# Designing a minibinder for a phage head closure protein

A tryptophan with two arginines nearby marks this site on the phage head closure protein from Enterobacteriaceae, offering an aromatic surface beside positive charge. The binder is a helical protein of 91 residues that meets the site mainly through its second and third helices.

Target sequence: MEAGKLRDLVQLLQPVSRQNSIGELVNNFEPYSTPIYADVRVVSGREQLKAGVEKTQQIYTIQIRYCAALRSAWRVRIETGVTAGEVLEINTLQPDNKRRWITIAGTSL

Starting binder: LEELRELIREAIRLYEEAEDEDEKEDIEYFIQIVEPGLRNPEGLRYLYENLGILEAEVEAEAEEEGSEILEYLVSLIKRARRVILRYLESQ

Modelled complex:
């Protein structure tokens, strides 16, 4: 039994369309449910070009209990640890064969 | 919060009794999230809420599988939630 593996909390962020002040639909990301326990691991840094400037992205692997609502269009915010506050774009969602766990591969924004 | 420690001991014994790996995973998850809560009372509100999610999941699974092991786990989750709620209300 791997005690203490789930040391972090993450907040799943669901895209929600809302009207702005001029009636246009805009997409926001809002918390889905409560922060949930997770195994958050930093895999590596990756350089990328943003607006003509190279920036290092952090790649994360996050394991949580299976959540049937979760989609790759959602985002994940890390709530605990040294990387608290990081918001991640979801690259992949990989449920295990029995759909008891899901592994999220995400990159920092 | 000594009651949570006893609940963890019961969960460990239940883990050893369980024959099915899925039952063992659910029991292990309960232990994994409750044990850190003993060391960090500031997280007890999140623990209370997450145990509510787990309770619903395990209760449905217990009914679907007819599992007495999971029925006992549900009772442990309910007892843990009561203990935490009493603590939170006393703050």
């Amino acid at each position: 039994m791997e005690a203490g593996k789930l040391r972090d909390l993450v907040q799943l962020l669901q895209p929600v369309s809302r009207q702005n002040s001029i009636g246009e639909l805009v997409n926001n990301f809002e918390p889905y449910s409560t922060p949930i326990y997770a195994d958050v691991r930093v895999v590596s840094g990756r350089e990328q070009l943003k607006a003509g400037v190279e920036k290092t992205q952090q790649i994360y692997t996050i394991q949580i209990r299976y959540c049937a609502a979760l989609r790759s269009a959602w985002r994940v915010r890390i709530e605990t640890g040294v990387t608290a506050g990081e918001v991640l774009e979801i690259n992949t969602l990989q449920p295990d064969n029995k759909r008891r766990w899901i592994t999220i591969a995400g990159t920092s924004l | 919060l000594e009651e949570l420690r006893e609940l963890i001991r019961e969960a460990i014994r239940l883990y050893e009794e369980a024959e099915d790996e899925d039952e063992k995973e659910d029991i292990e998850y309960f232990i994994q999230i409750v044990e850190p809560g003993l060391r960090n009372p500031e997280g007890l509100r999140y623990l209370y809420e997450n145990l509510g999610i787990l309770e619903a999941e395990v209760e449905a699974e217990a009914e679907e599988e007819g599992s007495e092991i999971l029925e006992y786990l549900v009772s442990l989750i309910k007892r843990a939630r009561r203990v935490i709620l009493r603590y939170l209300e006393s703050q």

All structures and binding outcomes here are predictions from a computer model, not measurements. Each trial edits the parent sequence, meaning the best binder so far, and is compared with it. Target residues are marked as such, and all others are the binder's.

## The tyrosines of helices 2 and 3 and their surroundings

Trial 1. Tyr29 rests against target Leu6, Arg65 and Trp101, and Tyr46 against target Leu9 and Pro35. What follows from changing tyrosine 29 to tryptophan and tyrosine 46 to leucine?

Result: The pair is predicted to destabilize the complex severely and is dropped. The model finds no reliable placement for the binder. Ring shape may matter at either position.

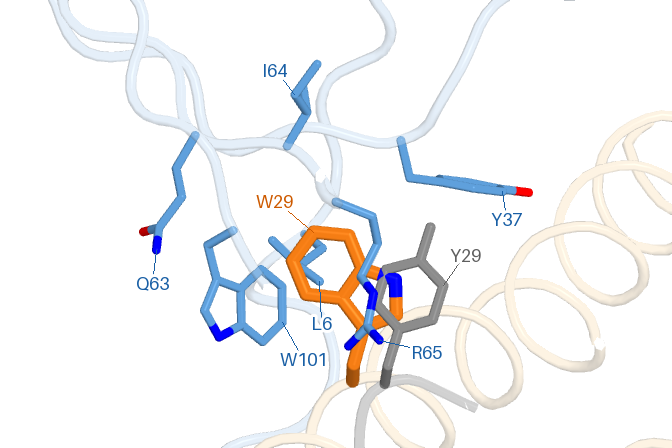
Tyrosine 29 to tryptophan, with the old side chain gray, the new one orange, and target residues including Leu6, Arg65 and Trp101 blue. These views use one predicted model apiece and draw its polar contacts as dashes; only those that persist from model to model count as bonds in the text.

Trial 2. Next to Tyr46, Leu47 lies against target Tyr37 and hydrogen-bonds to it through the backbone. How do tyrosine 46 to phenylalanine and leucine 47 to alanine fare?

Result: They are predicted to be very damaging and are not kept. With the binding geometry uncertain, the cost could lie in the missing hydroxyl, the smaller side chain or their combination.

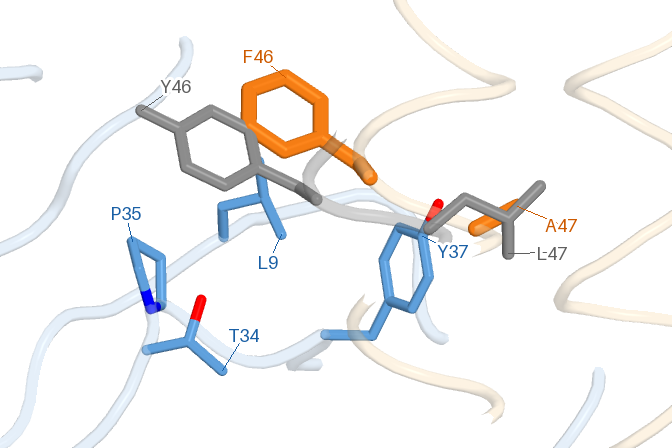
Tyrosine 46 to phenylalanine and leucine 47 to alanine, with target Leu9, Pro35 and Tyr37.

Trial 3. Glu25 forms a salt bridge with target Arg100. What about glutamate 25 to methionine, together with leucine 47 to isoleucine beside target Tyr37?

Result: This variant is far less likely to bind, by the model, and is discarded. No dependable arrangement emerges. Methionine cannot pair with arginine's charge, though the isoleucine may also contribute.

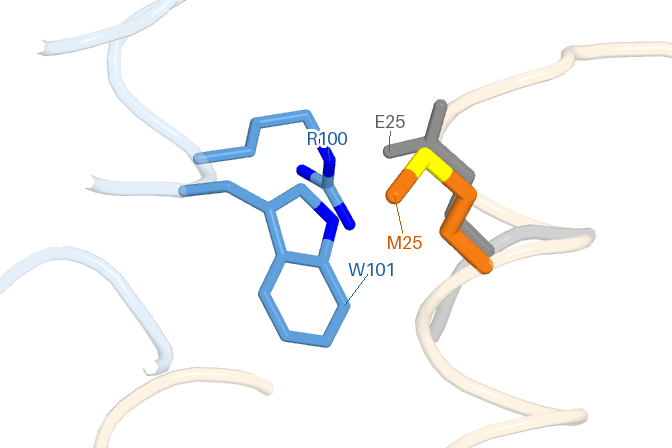
Glutamate 25 to methionine, overlaid on the parent's pose, with target Arg100 and Trp101.

Trial 4. Tyr29 and Glu57 both meet target Arg65, by packing and by a salt bridge respectively. What do tyrosine 29 to threonine and glutamate 57 to leucine do?

Result: They are predicted to diminish binding sharply, so the parent sequence stands. The binder has no trustworthy position, perhaps because the arginine loses aromatic and acidic partners at once.

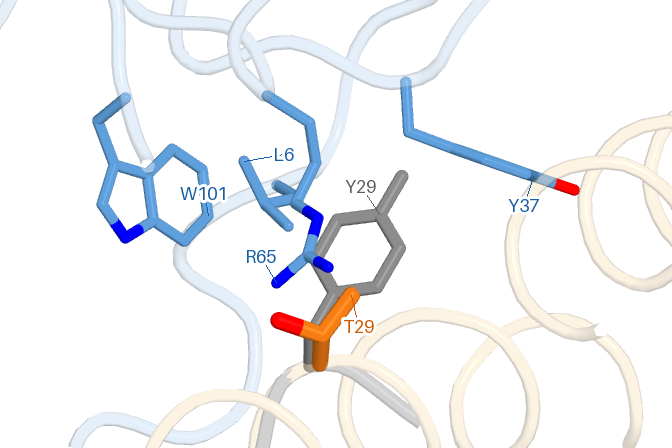
Tyrosine 29 to threonine, overlaid on the parent's pose, with target Leu6, Arg65 and Trp101.

## The start of helix 3

Trial 5. Gly43 only grazes target Tyr37. What is the effect of glycine 43 to histidine?

Result: The edit is predicted to boost binding and enters the parent sequence. His43 settles against target Leu9, probably covering nonpolar surface that glycine, lacking a side chain, cannot reach.

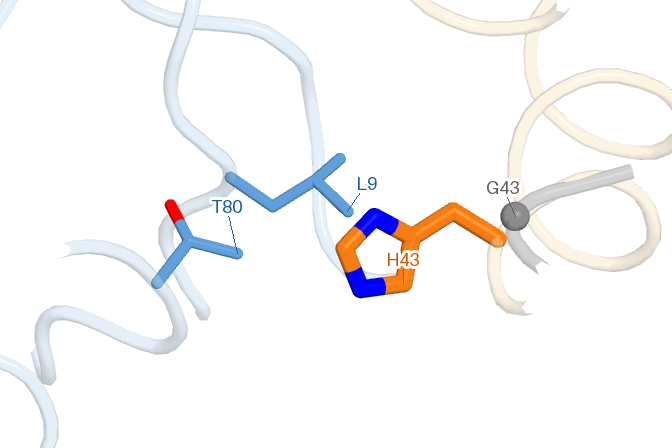
Glycine 43 to histidine, with target Leu9 and Thr80.

Trial 6. Leu47 still leans on target Tyr37. What does leucine 47 to isoleucine do alone?

Result: It is predicted to be harmful, and leucine stays. Ile47 keeps the contact, and Tyr46 also reaches target Tyr37. Asp22 gains a salt bridge to target Arg100 and Glu25 a hydrogen bond to target Trp101, but His43 leaves target Leu9. Branching nearer the backbone may shift how the helix sits.

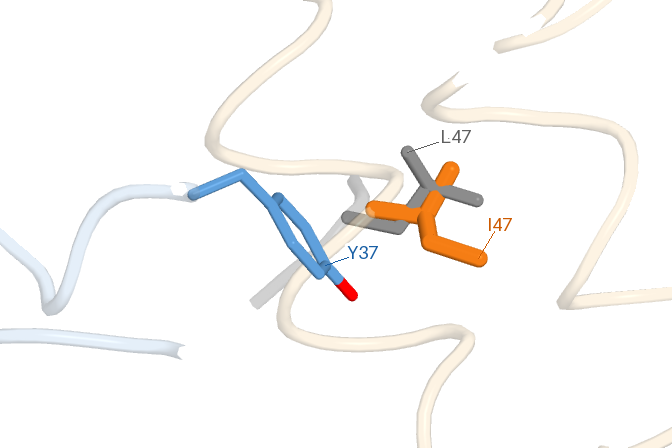
Leucine 47 to isoleucine, with target Tyr37.

## Along helix 2

Trial 7. Asp22 makes a salt bridge to target Lys98 and a backbone hydrogen bond to target Arg100. What comes of aspartate 22 to tyrosine, with leucine 47 to alanine at target Tyr37?

Result: Together they are predicted to stabilize the complex, and both are carried forward. Tyr22 keeps the backbone bond and lies against target Lys98 and Arg100, whose long side chains plausibly suit a ring. Ala47 trades packing for a backbone hydrogen bond to target Tyr37, and Glu25 hydrogen-bonds to target Trp101. Neither edit can be credited alone.

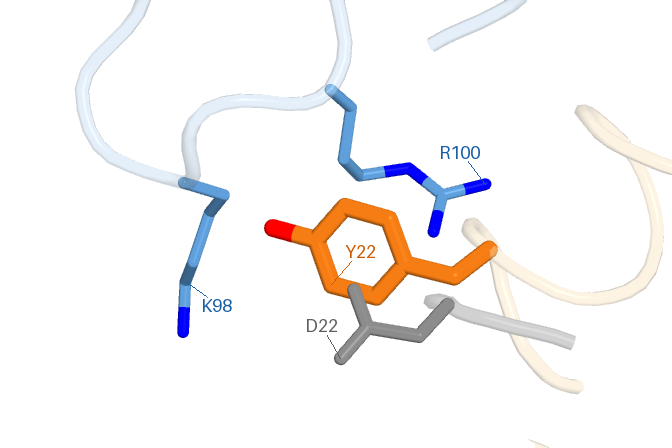
Aspartate 22 to tyrosine, with target Lys98 and Arg100.

Trial 8. Glu25 pairs with target Arg100 and hydrogen-bonds to target Trp101, while Asp26 forms salt bridges with target Arg65 and Arg100. How about glutamate 25 to asparagine and aspartate 26 to serine?

Result: The edits are predicted to diminish binding greatly and are rejected. Both new residues and Tyr22 hydrogen-bond to target Arg65, and Asn25 touches target Arg100 and Trp101. However, Tyr22 loses its backbone bond and its contact with target Lys98, and Glu61 parts from target Arg100. Neutral hydrogen bonds seem a poor substitute for charge pairing here.

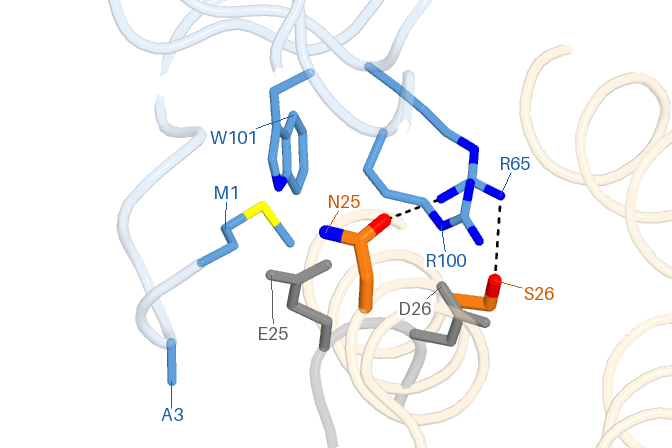
Glutamate 25 to asparagine and aspartate 26 to serine, with target Arg65, Arg100 and Trp101.

Trial 9. Glu28 sits against target Glu2, and Pro36 has no lasting target contact. What happens with glutamate 28 to aspartate and proline 36 to aspartate?

Result: The combination is predicted to be advantageous and becomes the parent sequence. Asp28 makes no steady contact, while Asp36 touches and hydrogen-bonds to target Tyr37. Gln32 gains a hydrogen bond to the backbone of target Leu6, and Ala47 loses its bond to target Tyr37. Reduced repulsion, a more regular helix without proline, or the new contacts could each contribute.

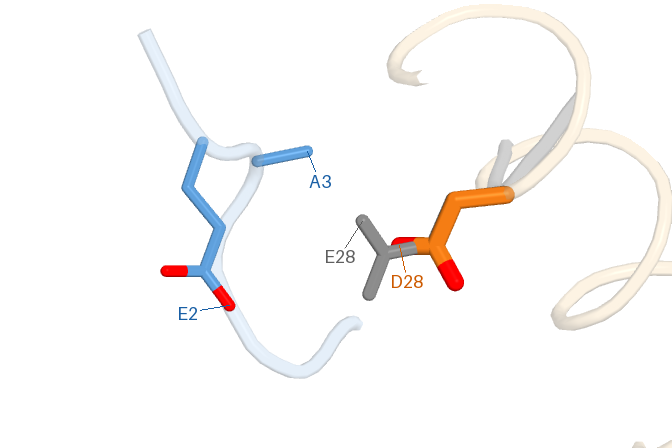
Glutamate 28 to aspartate, with target Glu2 and Ala3.

## Along helix 3

Trial 10. Ile53 just brushes target Ser33. Where does isoleucine 53 to valine lead?

Result: It is predicted to be harmless but brings no gain, so it is not adopted. Val53 has no persistent target contact, suggesting a peripheral position.

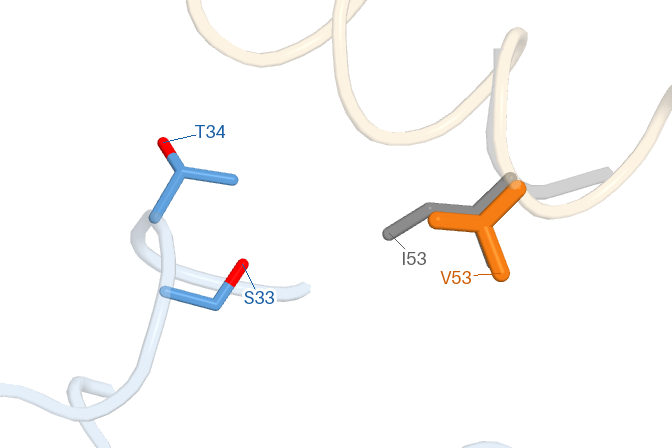
Isoleucine 53 to valine, with target Ser33 and Thr34.

Trial 11. Ile33 touches target Tyr37, and Glu61 pairs with target Arg100. What of isoleucine 33 to valine and glutamate 61 to lysine?

Result: These edits are predicted to be tolerated, with little net change, and the parent sequence remains. Val33 keeps its contact, while Lys61 puts positive charge near target Arg65 and Arg100. Tyr29 loses target Trp101, and Gln32 its bond to the backbone of target Gly4. The contacts do not explain why this costs so little.

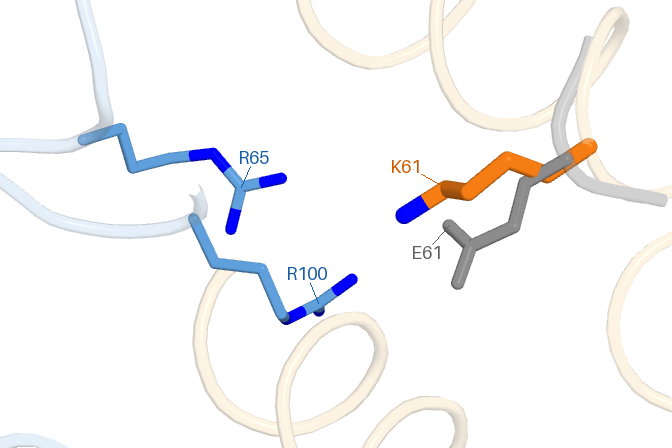
Glutamate 61 to lysine, with target Arg65 and Arg100.

Trial 12. Ala47 scarcely reaches target Tyr37. Asn50 hydrogen-bonds to the backbone of target Pro35 and rests on target Ile36 and Tyr37. How do alanine 47 to tryptophan and asparagine 50 to phenylalanine fare?

Result: By the model, this variant is much less likely to bind, and it is dropped. It cannot be placed with confidence. Two large rings may crowd the target strand, and phenylalanine cannot supply asparagine's hydrogen bond.

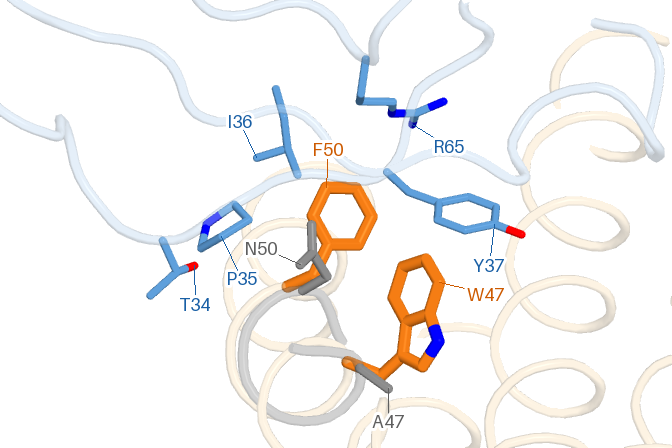
Alanine 47 to tryptophan and asparagine 50 to phenylalanine, with target Pro35, Ile36 and Tyr37.

## Around target Trp101 and Tyr37

Trial 13. Glu25 touches target Met1 and Trp101, hydrogen-bonds to the latter and pairs with target Arg100. What does glutamate 25 to tryptophan do?

Result: This single edit is predicted to be very harmful, and glutamate stays. Trp25 retains the packing and bonds to the backbone of target Met1, but the salt bridge and original hydrogen bond disappear, and Asn50 leaves target Ile36. As with methionine and asparagine here, the missing carboxylate is a likely cause.

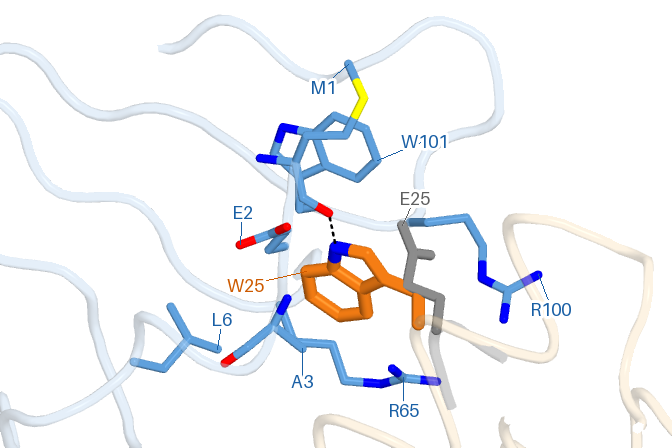
Glutamate 25 to tryptophan, with target Met1, Arg100 and Trp101.

Trial 14. Asp26 bridges target Arg65 and Arg100, and Asp36 hydrogen-bonds to target Tyr37. What follows from aspartate 26 to glutamine and aspartate 36 to methionine?

Result: The pair is predicted to destabilize the complex strongly and is set aside. Gln26 only hydrogen-bonds to target Arg65, and Met36 lies against target Arg7 and Tyr37 without a hydrogen bond. Tyr22 loses target Lys98 and its backbone bond, echoing trial 8. That suggests the charge at position 26 helps seat this end of the helix, although neither trial isolates it.

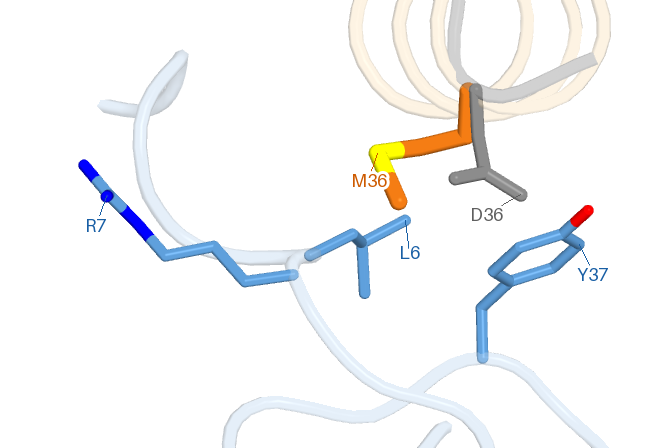
Aspartate 36 to methionine, with target Leu6, Arg7 and Tyr37.

Trial 15. Tyr29 nestles among target Leu6, Arg65 and Trp101, and Asp36 bonds to target Tyr37. What about tyrosine 29 to tryptophan and aspartate 36 to isoleucine?

Result: They are predicted to be highly damaging and are not retained. Trp29 keeps the same partners, while Ile36 touches target Leu6 and Tyr37 but loses the hydrogen bond. Asn50 gains a bond to the backbone of target Tyr37, yet Gln32, His43 and Asn50 lose target Gly4, Leu9 and Ile36 respectively. Either larger side chain might nudge the binder out of register.

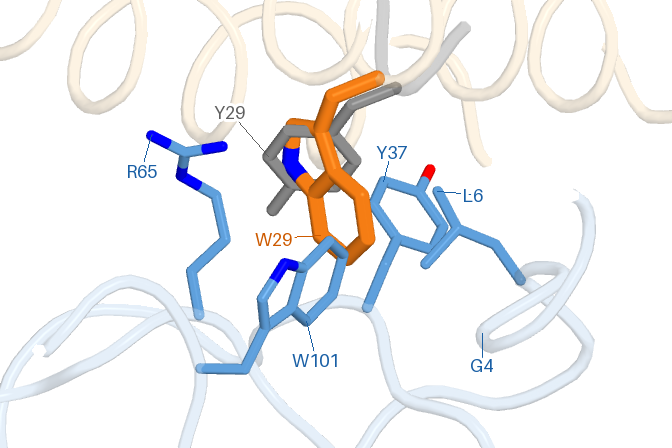
Tyrosine 29 to tryptophan, with target Leu6, Tyr37, Arg65 and Trp101.

## The target's N-terminal segment and nearby strands

Trial 16. Glu21 skims target Met1, and Tyr46 covers target Leu9 and Pro35. What is the effect of glutamate 21 to lysine and tyrosine 46 to phenylalanine?

Result: Predicted binding is essentially unchanged, so the parent sequence stands. Both positions keep their contacts, suggesting that the ring at 46 matters more than its hydroxyl. Phe46 and Ala47 are thus each accommodated in later designs, so their joint cost in trial 2 may depend on the pairing or the surrounding sequence.

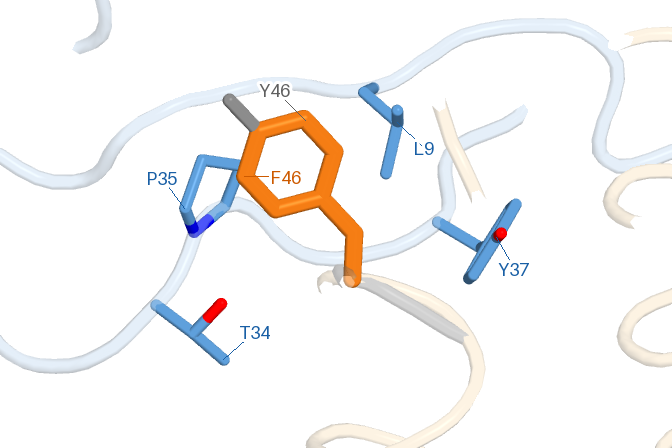
Tyrosine 46 to phenylalanine, with target Leu9 and Pro35.

Trial 17. Gln32 hydrogen-bonds to the backbone of target Gly4 and Leu6, and Ala47 lightly touches target Tyr37. What do glutamine 32 to serine and alanine 47 to tryptophan do?

Result: They are predicted to diminish binding steeply and are discarded. Ser32 merely grazes target Arg7. Trp47 and Tyr29 press on target Tyr37, and Glu25 no longer packs against target Trp101. Serine is probably too short to reach the target backbone, and bulk at 47 may add to the cost.

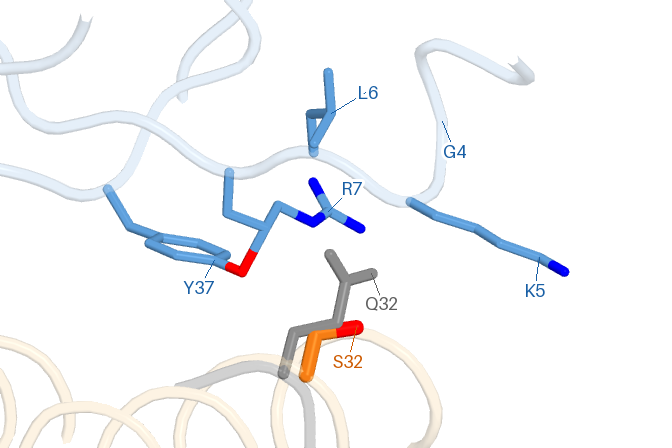
Glutamine 32 to serine, with target Gly4, Leu6 and Arg7.

## The whole interface

The best design comes from trial 9 and is far more likely to bind than the start, by the model. It carries glycine 43 to histidine, aspartate 22 to tyrosine, leucine 47 to alanine, glutamate 28 to aspartate and proline 36 to aspartate.

Final binder: LEELRELIREAIRLYEEAEDEYEKEDIDYFIQIVEDGLRNPEHLRYAYENLGILEAEVEAEAEEEGSEILEYLVSLIKRARRVILRYLESQ

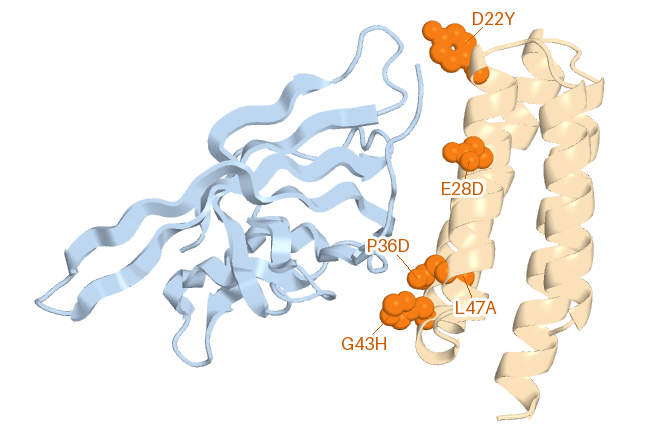
The final complex, with the target pale blue, the binder pale orange and side chains that differ from the start as orange spheres.

At the basic patch of target Arg65, Lys98 and Arg100, the predictions favor the acids Glu25 and Asp26, flanked by the rings of Tyr22 and Tyr29. Further along helix 2 they favor polar side chains that reach their partners: Gln32 for the target's N-terminal backbone and Asp36 for target Tyr37. On helix 3 they favor His43 and an aromatic ring at 46 over target Leu9, a small residue at 47, Asn50 against the target backbone and Glu57 beside target Arg65.

Positions 21, 33, 53 and 61 appear more forgiving. The predictions argue against replacing Glu25 with a neutral residue or placing isoleucine at 47. On the weaker evidence of paired edits, they also disfavor neutralizing Asp26, resizing Tyr29, shortening Gln32, making position 36 hydrophobic and putting large rings at 47 or 50.